Designing a minibinder against the response regulator MtrA

Target, MtrA from an Anaerolineae bacterium (possibly a single domain): MSNLTKVLLVDDDPSTRHLFEAVLEYHNIQLMIAGSESEAVECLKETSPDIIVLDIVLPGKDGYKVLKTLRATPQCQCPVIATTAYYTLDSLPEFVQRGFDGYLLKPIHPENLVQYLEGVVGG

Starting binder: SSKRSKLKRLLKQYINENPDVEPSEIIREMRKLPPEYYEMLKSILIELFKEDPEKYFEFYEALMQ

A model of the two together, with the target as the first chain:
């Protein structure tokens, strides 16, 4: 049985939110959505997700700084995935050092989303 | 998960998402990374070749030249 039952999405883009809602509902995975750092922290006070998906291009906020804040929360012991428009190999050391566990390129494709998240959660 | 497990996942994902990038170019970019990361990715590529020789043959070949 998959250990993926609860996902926190930190993204204010309606298209991304709608895609996650549709795909995760189909797979019976609970979705929590936060549009900001403060909302994400509030969600983490109430529950511990199995994985966090964080848009690193949030308006007015540096996604790496948001990750640092989330990691300071005791409930954030799960993997954190960045969503981004691009990813290059020379970014890899900083990406790993900052504490991200994976990435999803936008536009996100629904076909393999759950399989990807399950792979990250499984180690 | 371990740093090596993260690097393996990230490298596999990058290769899968960039099929038009030549394996030799990927190796060249790897060599520009800090030595700790290069050595770990090199080890990972050798492991991937053992797991799936057909998919990773050109990467292994470029690595060994």
């Amino acid at each position: 049985m998959s250990n993926l039952t609860k996902v926190l999405l930190v993204d204010d883009d309606p298209s991304t939110r709608h895609l996650f809602e549709a795909v995760l509902e189909y797979h019976n995975i609970q979705l929590m959505i936060a549009g900001s750092e403060s909302e994400a922290v509030e969600c983490l006070k109430e529950t511990s997700p199995d994985i966090i998906v964080l848009d690193i291009v949030l308006p007015g906020k540096d996604g790496y700084k948001v990750l640092k804040t989330l990691r300071a929360t005791p409930q954030c012991q799960c993997p954190v995935i960045a969503t981004t428009a691009y990813y290059t190999l020379d970014s890899l050391p900083e990406f790993v050092q900052r504490g991200f566990d994976g990435y999803l390129l936008k536009p996100i494709h629904p076909e393999n989303l759950v399989q990807y998240l399950e792979g990250v959660v499984g180690g | 998960s371990s740093k090596r497990s993260k690097l393996k996942r990230l490298l596999k994902q990058y290769i899968n998402e960039n099929p038009d990038v030549e394996p030799s170019e990927i190796i060249r970019e790897m060599r520009k990374l800090p030595p700790e990361y290069y050595e770990m990715l090199k080890s990972i590529l050798i492991e991937l070749f053992k797991e799936d020789p057909e998919k990773y043959f050109e990467f292994y070949e470029a690595l060994m030249q």

The site spans target residues Tyr87 to Tyr103, plus nearby residues such as Tyr116. It combines a largely hydrophobic helical face (Leu89, Leu92, Pro93, Phe95, Val96), an acidic loop residue (Asp101) and a strand with accessible backbone (Gly102, Tyr103). The binder meets it mainly through helix 1, helped by Tyr37 in helix 3 and the preceding loop. Residues numbered up to 65 here are the binder's; higher numbers are the target's.

Every structure and binding outcome comes from computation, and none has been measured. Each round modifies the best design so far, called the parent.

1. What does Tyr37→Trp do in helix 3? Result: It is predicted to be beneficial. Tyrosine lies against target Leu92 and Pro93; tryptophan gives up Leu92 but stretches from Pro93 to Val96 and Gln97. Its larger ring probably covers this helical face better. Binder Tyr14 also gains a backbone hydrogen bond to Tyr103, while Glu17 loses some packing. Trp37 is carried forward.

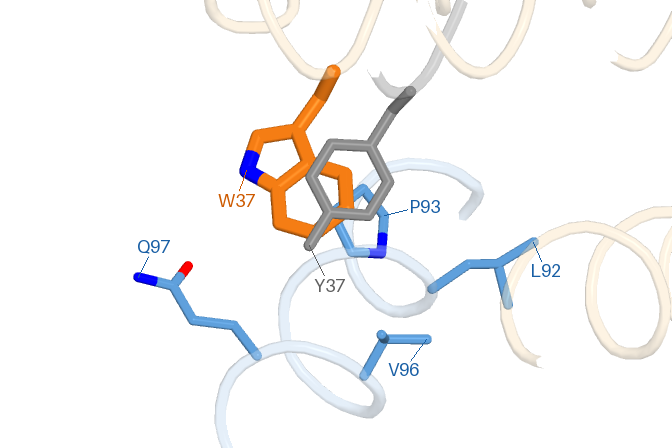
Tyr37→Trp beside Leu92, Pro93, Val96 and Gln97, with the old side chain gray, the new one orange and target residues blue. Throughout, dashed lines are the polar contacts of just the one model drawn; some don't hold up in repeat predictions, and the text doesn't count them.

2. How does Trp37→Met fare at the same position? Result: The modelled interaction gets much weaker. Methionine keeps Pro93 but loses Val96 and Gln97, suggesting that a slim hydrophobic chain cannot replace the broad ring. Trp37 stays.

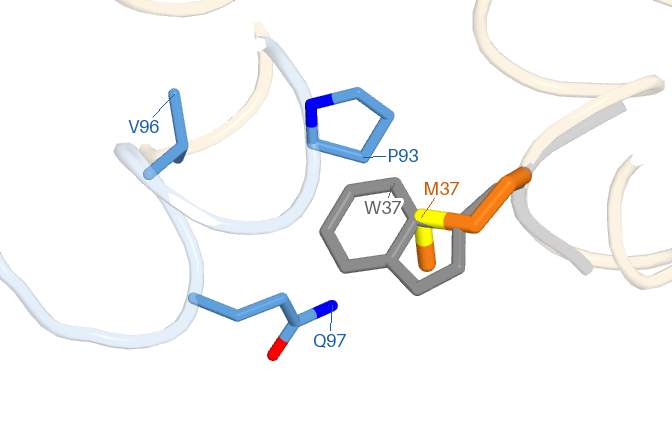
Trp37→Met near target Pro93, Val96 and Gln97.

3. What follows from combining Tyr14→Leu, Asn18→Ile and Met30→Val? Result: The variant underperforms badly in silico and is dropped. In the parent, Tyr14 touches target Tyr87, Leu89 and Leu92, Asn18 hydrogen-bonds to Tyr87, and Met30 meets Leu89. The replacements are all aliphatic, which may cost ring packing and polar bonding, but the variant's placement is too uncertain to tell.

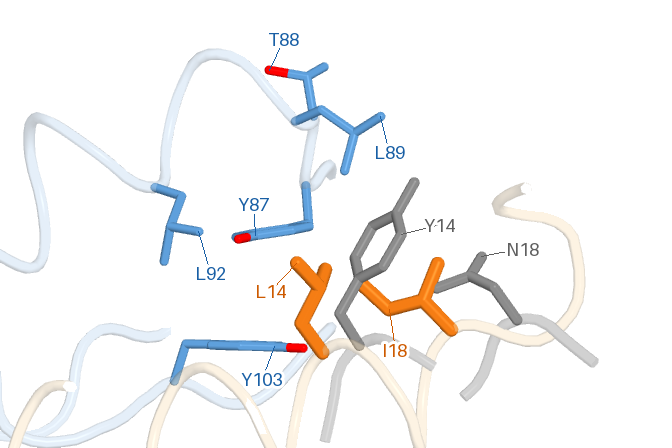
Tyr14→Leu and Asn18→Ile near target Tyr87, Leu89, Leu92 and Tyr103.

4. What about Lys6→Ile, Arg9→His and Leu10→Phe in helix 1, with Trp37→Lys? Result: The set is predicted to impair binding severely, so the parent stands. It removes Lys6's salt bridge to target Asp101, the arginine that bonds to that residue's backbone, and the Trp37 ring, while adding bulk against Leu92 and Phe95. No reliable arrangement emerges, and no substitution can be blamed individually.

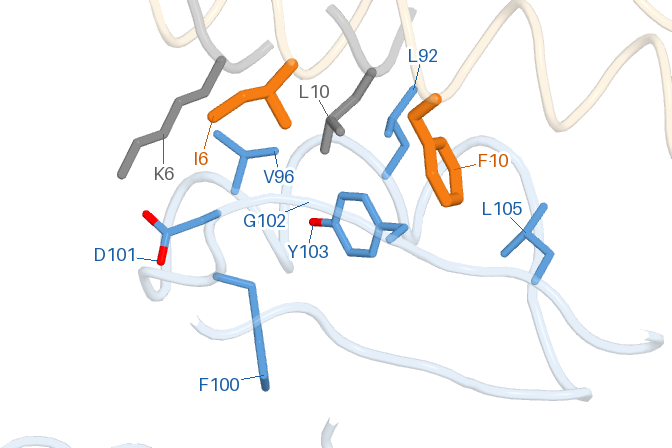
Leu10→Phe and Lys6→Ile near target Leu92, Val96, Asp101 and Tyr103.

5. How do Leu10→Met, Met30→Gly, Pro34→Glu and Leu41→Phe perform together? Result: The modelled interaction gets stronger, and all four are kept. Met10 retains leucine's contacts with target Leu92, Phe95, Gly102 and Tyr103 and adds Val96 and Asp101, perhaps because an unbranched chain fits more freely between helix and strand. Phe41 newly reaches Leu89, which Gly30 nearly abandons, and Glu34 makes no lasting contact. Met10 and Phe41 are plausible contributors, though neither is isolated.

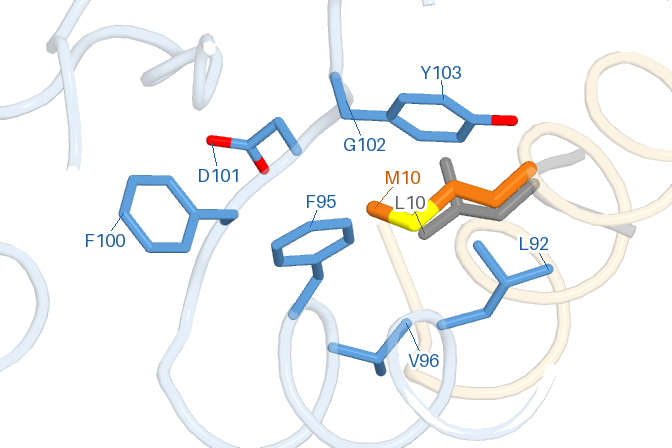
Leu10→Met among target Leu92, Phe95, Val96, Asp101, Gly102 and Tyr103.

6. What is the effect of Lys12→Arg in helix 1? Result: It is predicted to be neutral. The positive charge is preserved, and neither side chain engages the target consistently. The parent is unchanged.

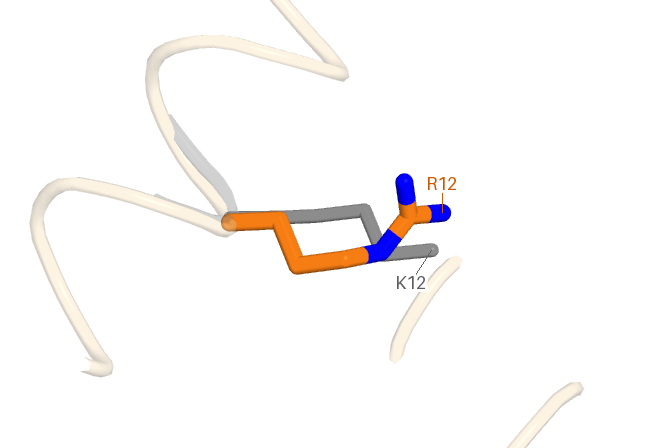
Lys12→Arg, with no target residue close enough to draw.

7. And Ile27→Val in helix 2? Result: The variant matches the parent in silico and is not adopted. Neither residue holds a target contact, and the binder appears to tolerate losing a methyl group here.

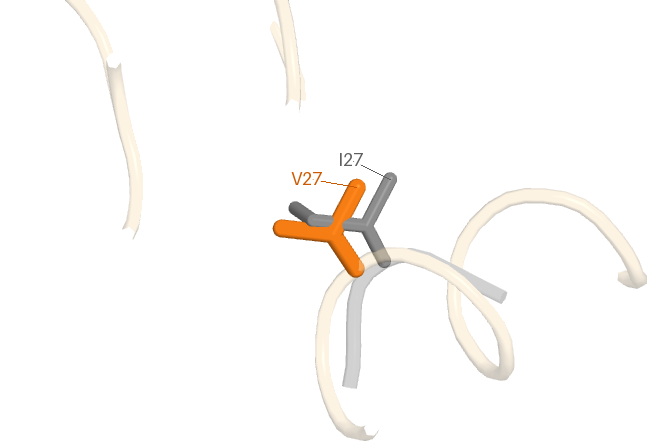
Ile27→Val, with no target residue within drawing range.

8. What happens with Gln13→Arg, Glu29→Leu and Leu33→Arg? Result: The combination is predicted to be strongly deleterious and is discarded. Arg13 still bonds to the target's Tyr103 backbone but loses glutamine's hydrogen bond to Tyr116. Arg33 loses Asp90, and Phe41 leaves Leu89. Leu29 extends from Leu89 to Asp90 and Pro93, but this wider coverage apparently fails to compensate.

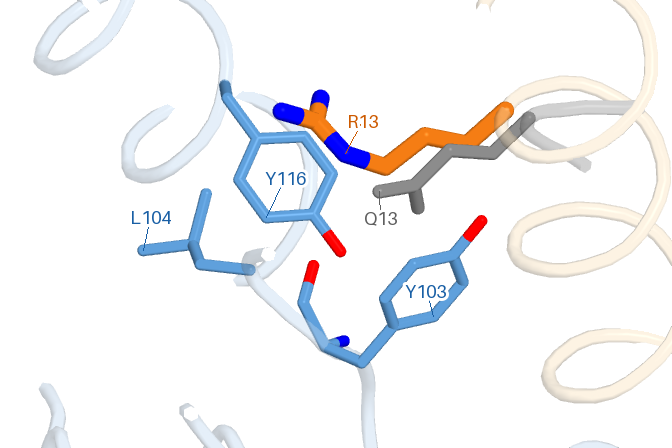
Gln13→Arg near target Tyr103, Leu104 and Tyr116.

9. How does helix 1 respond to Arg9→Leu, Leu11→Tyr and Tyr14→Lys? Result: Predicted binding falls sharply, and the parent stays. Leu9 cannot make arginine's hydrogen bond to the target's Asp101 backbone. Lys14 keeps Leu89 and Leu92 but loses Tyr87 and the backbone bond to Tyr103. Gln13's bond to Tyr116 and Glu17's bonds to Tyr87 and Tyr103 also disappear. These losses probably outweigh Tyr11's fuller contact with Leu89 and Leu92.

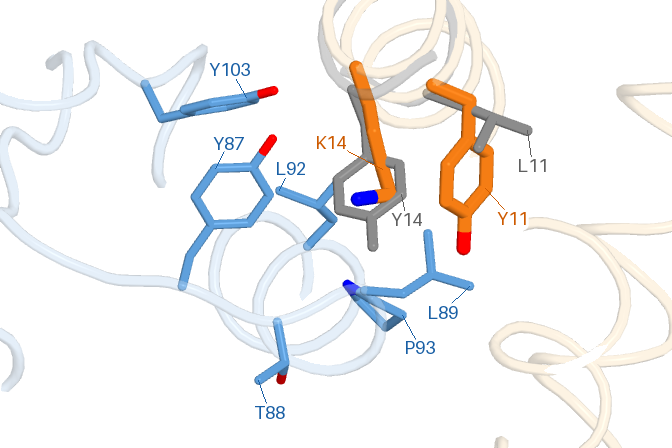
Tyr14→Lys and Leu11→Tyr near target Tyr87, Leu89, Leu92 and Tyr103.

10. What comes of Leu7→Phe, Lys12→Arg and Phe57→Leu? Result: The variant outperforms the parent in silico and replaces it. Phe7 keeps target Leu92 and adds Pro93, whose ring is a natural partner for an aromatic face. Arg12, neutral alone in round 6, and Leu57 in helix 4 have no stable target contact. Phe7 is thus the likeliest cause, though an indirect effect of Leu57 remains possible.

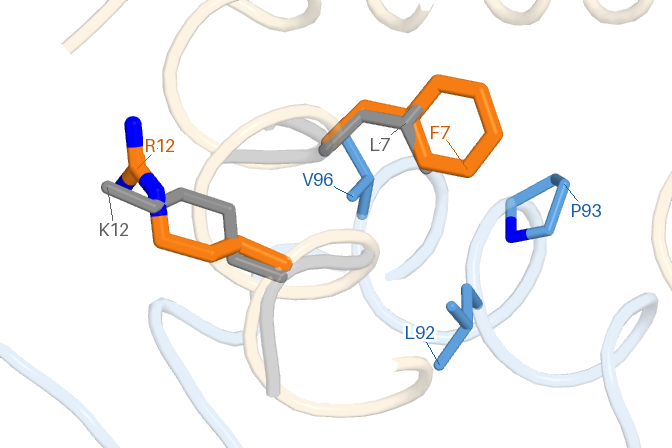
Leu7→Phe and Lys12→Arg, with target Leu92, Pro93 and Val96.

11. Where do Phe7→Leu, Asn18→Gly and Phe41→Leu lead? Result: They are predicted to impair binding and are not kept. Leu7 loses target Pro93, while Leu41 still meets Leu89. Gly18 has no amide side chain to bond with Tyr87, and neighbouring Glu17 loses its bonds to Tyr87 and Tyr103. Either the reduced packing or the lost polar network could be responsible.

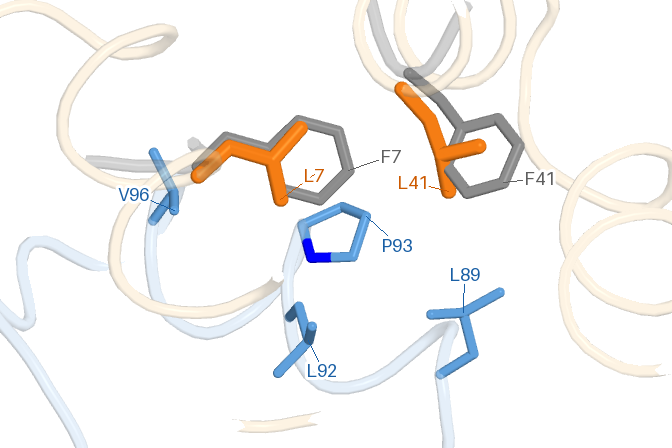
Phe7→Leu and Phe41→Leu near target Leu89, Leu92, Pro93 and Val96.

12. What is the outcome of Phe7→Thr, Gln13→Val, Glu17→Asp and Asn18→Val? Result: The modelled interaction weakens greatly, leaving the parent in place. Thr7 misses target Pro93. Val13 still touches Tyr103 and Tyr116 but bonds to neither. Asp17 and Val18 rest against Leu105, and the bonds from these positions to Tyr87 and Tyr103 vanish. Aspartate retains glutamate's charge, so reach may matter at position 17.

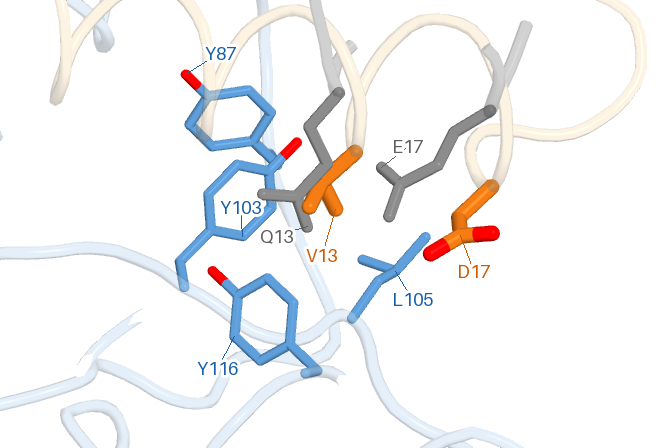
Gln13→Val and Glu17→Asp near target Tyr87, Tyr103, Leu105 and Tyr116.

13. How do Lys3→Leu, Phe7→Ile and Gln13→Met fare in helix 1? Result: They are predicted to be highly deleterious and are set aside. In the parent, these positions meet target Val96, the Leu92–Pro93 patch, and Tyr103 with Tyr116, respectively. Methionine lacks glutamine's hydrogen-bonding amide, which may matter, but the modelled complex is too doubtful to reveal new contacts.

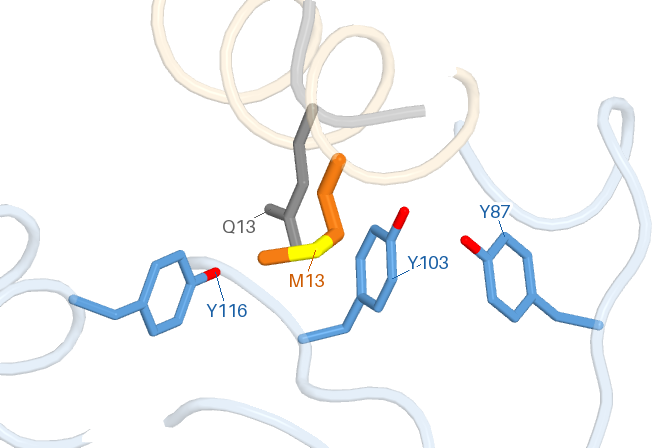
Gln13→Met near target Tyr87, Tyr103 and Tyr116.

14. What do Met10→Leu, Trp37→Asp and Leu57→Phe do? Result: This variant falls far behind the parent in silico and is dropped. Leu10 loses target Phe95, Val96 and Asp101. Small, charged Asp37 keeps only Pro93, echoing round 2, and Phe57 stays off the interface. Thinner coverage of the helical face is the likely explanation, though each substitution's share is unknown.

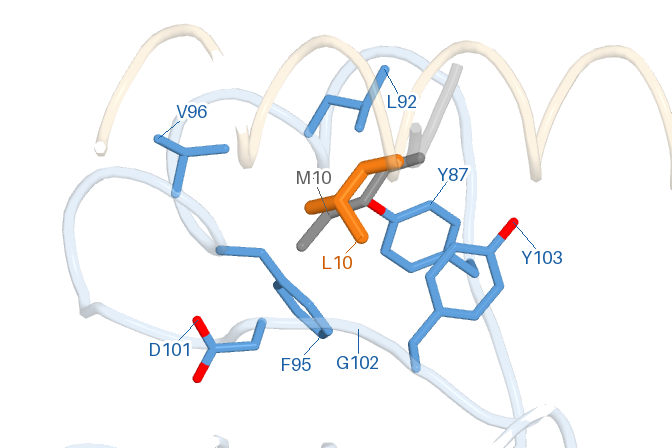
Met10→Leu among target Leu92, Phe95, Val96, Asp101 and Tyr103.

15. What results from Phe7→Met, Tyr14→Leu, Asn18→Gln and Ile26→Val? Result: Binding is predicted to be much poorer, so the parent is retained. Met7 trades target Pro93 for Val96, and Leu14 loses Leu92 while keeping its backbone bond to Tyr103. Gln18 meets Leu105 instead of bonding to Tyr87, and Glu17 again loses its tyrosine bonds. Position 26 only grazes Leu89 either way. Preserving an amide at position 18 seems insufficient in this combination.

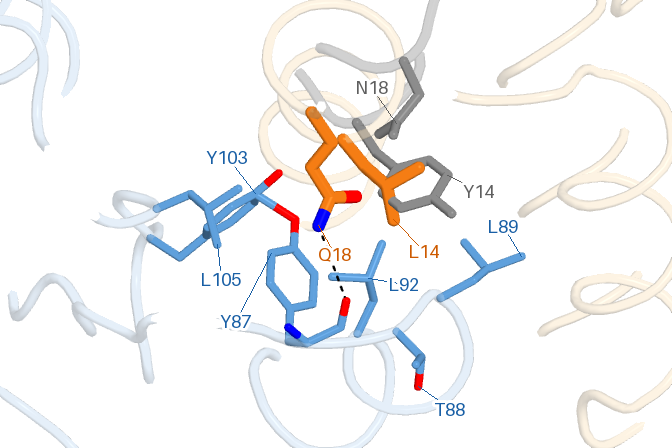
Tyr14→Leu and Asn18→Gln near target Tyr87, Leu89, Leu92, Tyr103 and Leu105.

16. What does Lys3→Arg change near the start of helix 1? Result: The modelled interaction is essentially unchanged. Both long, basic side chains lie against target Val96, probably through their hydrocarbon stems. Lys3 stays.

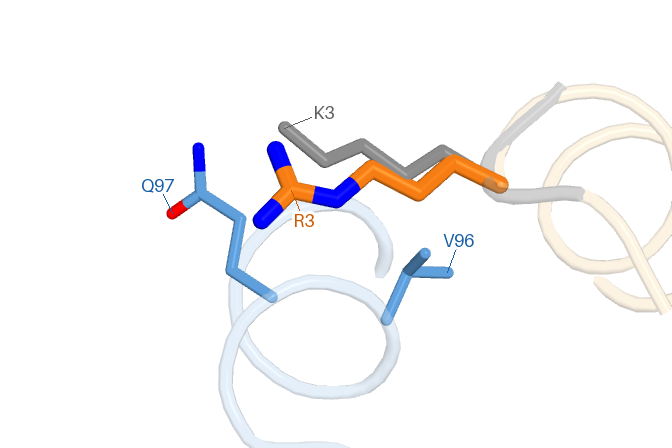
Lys3→Arg beside target Val96 and Gln97.

The best design comes from round 10. It carries Leu7→Phe, Leu10→Met, Lys12→Arg, Met30→Gly, Pro34→Glu, Tyr37→Trp, Leu41→Phe and Phe57→Leu, far outperforms the starting binder in silico, and has a confidently predicted interface.

Final binder: SSKRSKFKRMLRQYINENPDVEPSEIIREGRKLEPEWYEMFKSILIELFKEDPEKYLEFYEALMQ

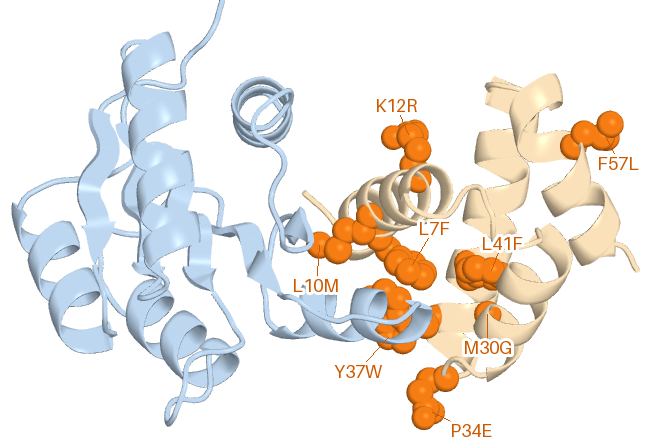
The final complex, with the target pale blue, the binder pale orange and side chains that differ from the start as orange spheres.

What does this target want from a binder? The predictions favor broad hydrophobic coverage of its helical face. Trp37 across Pro93, Val96 and Gln97 has the clearest support, from single substitutions. Evidence from combinations favors aromatic Phe7 against Leu92 and Pro93, flexible Met10 between helix and strand, Tyr14 over Tyr87, Leu89 and Leu92, and, more tentatively, Phe41 at Leu89.

Around that core, the predictions favor keeping well-matched polar groups: basic Lys6 and Arg9 at Asp101, the Gln13 amide at the Tyr103 backbone and Tyr116, Glu17 at Tyr87 and Tyr103, and Asn18 at Tyr87. Conservative swaps at positions 3, 12 and 27 appear neutral. The changes to avoid, on these predictions, are shrinking the aromatic residues at 7, 14 and 37, and giving up hydrogen bonds to the target's tyrosines for extra nonpolar contact.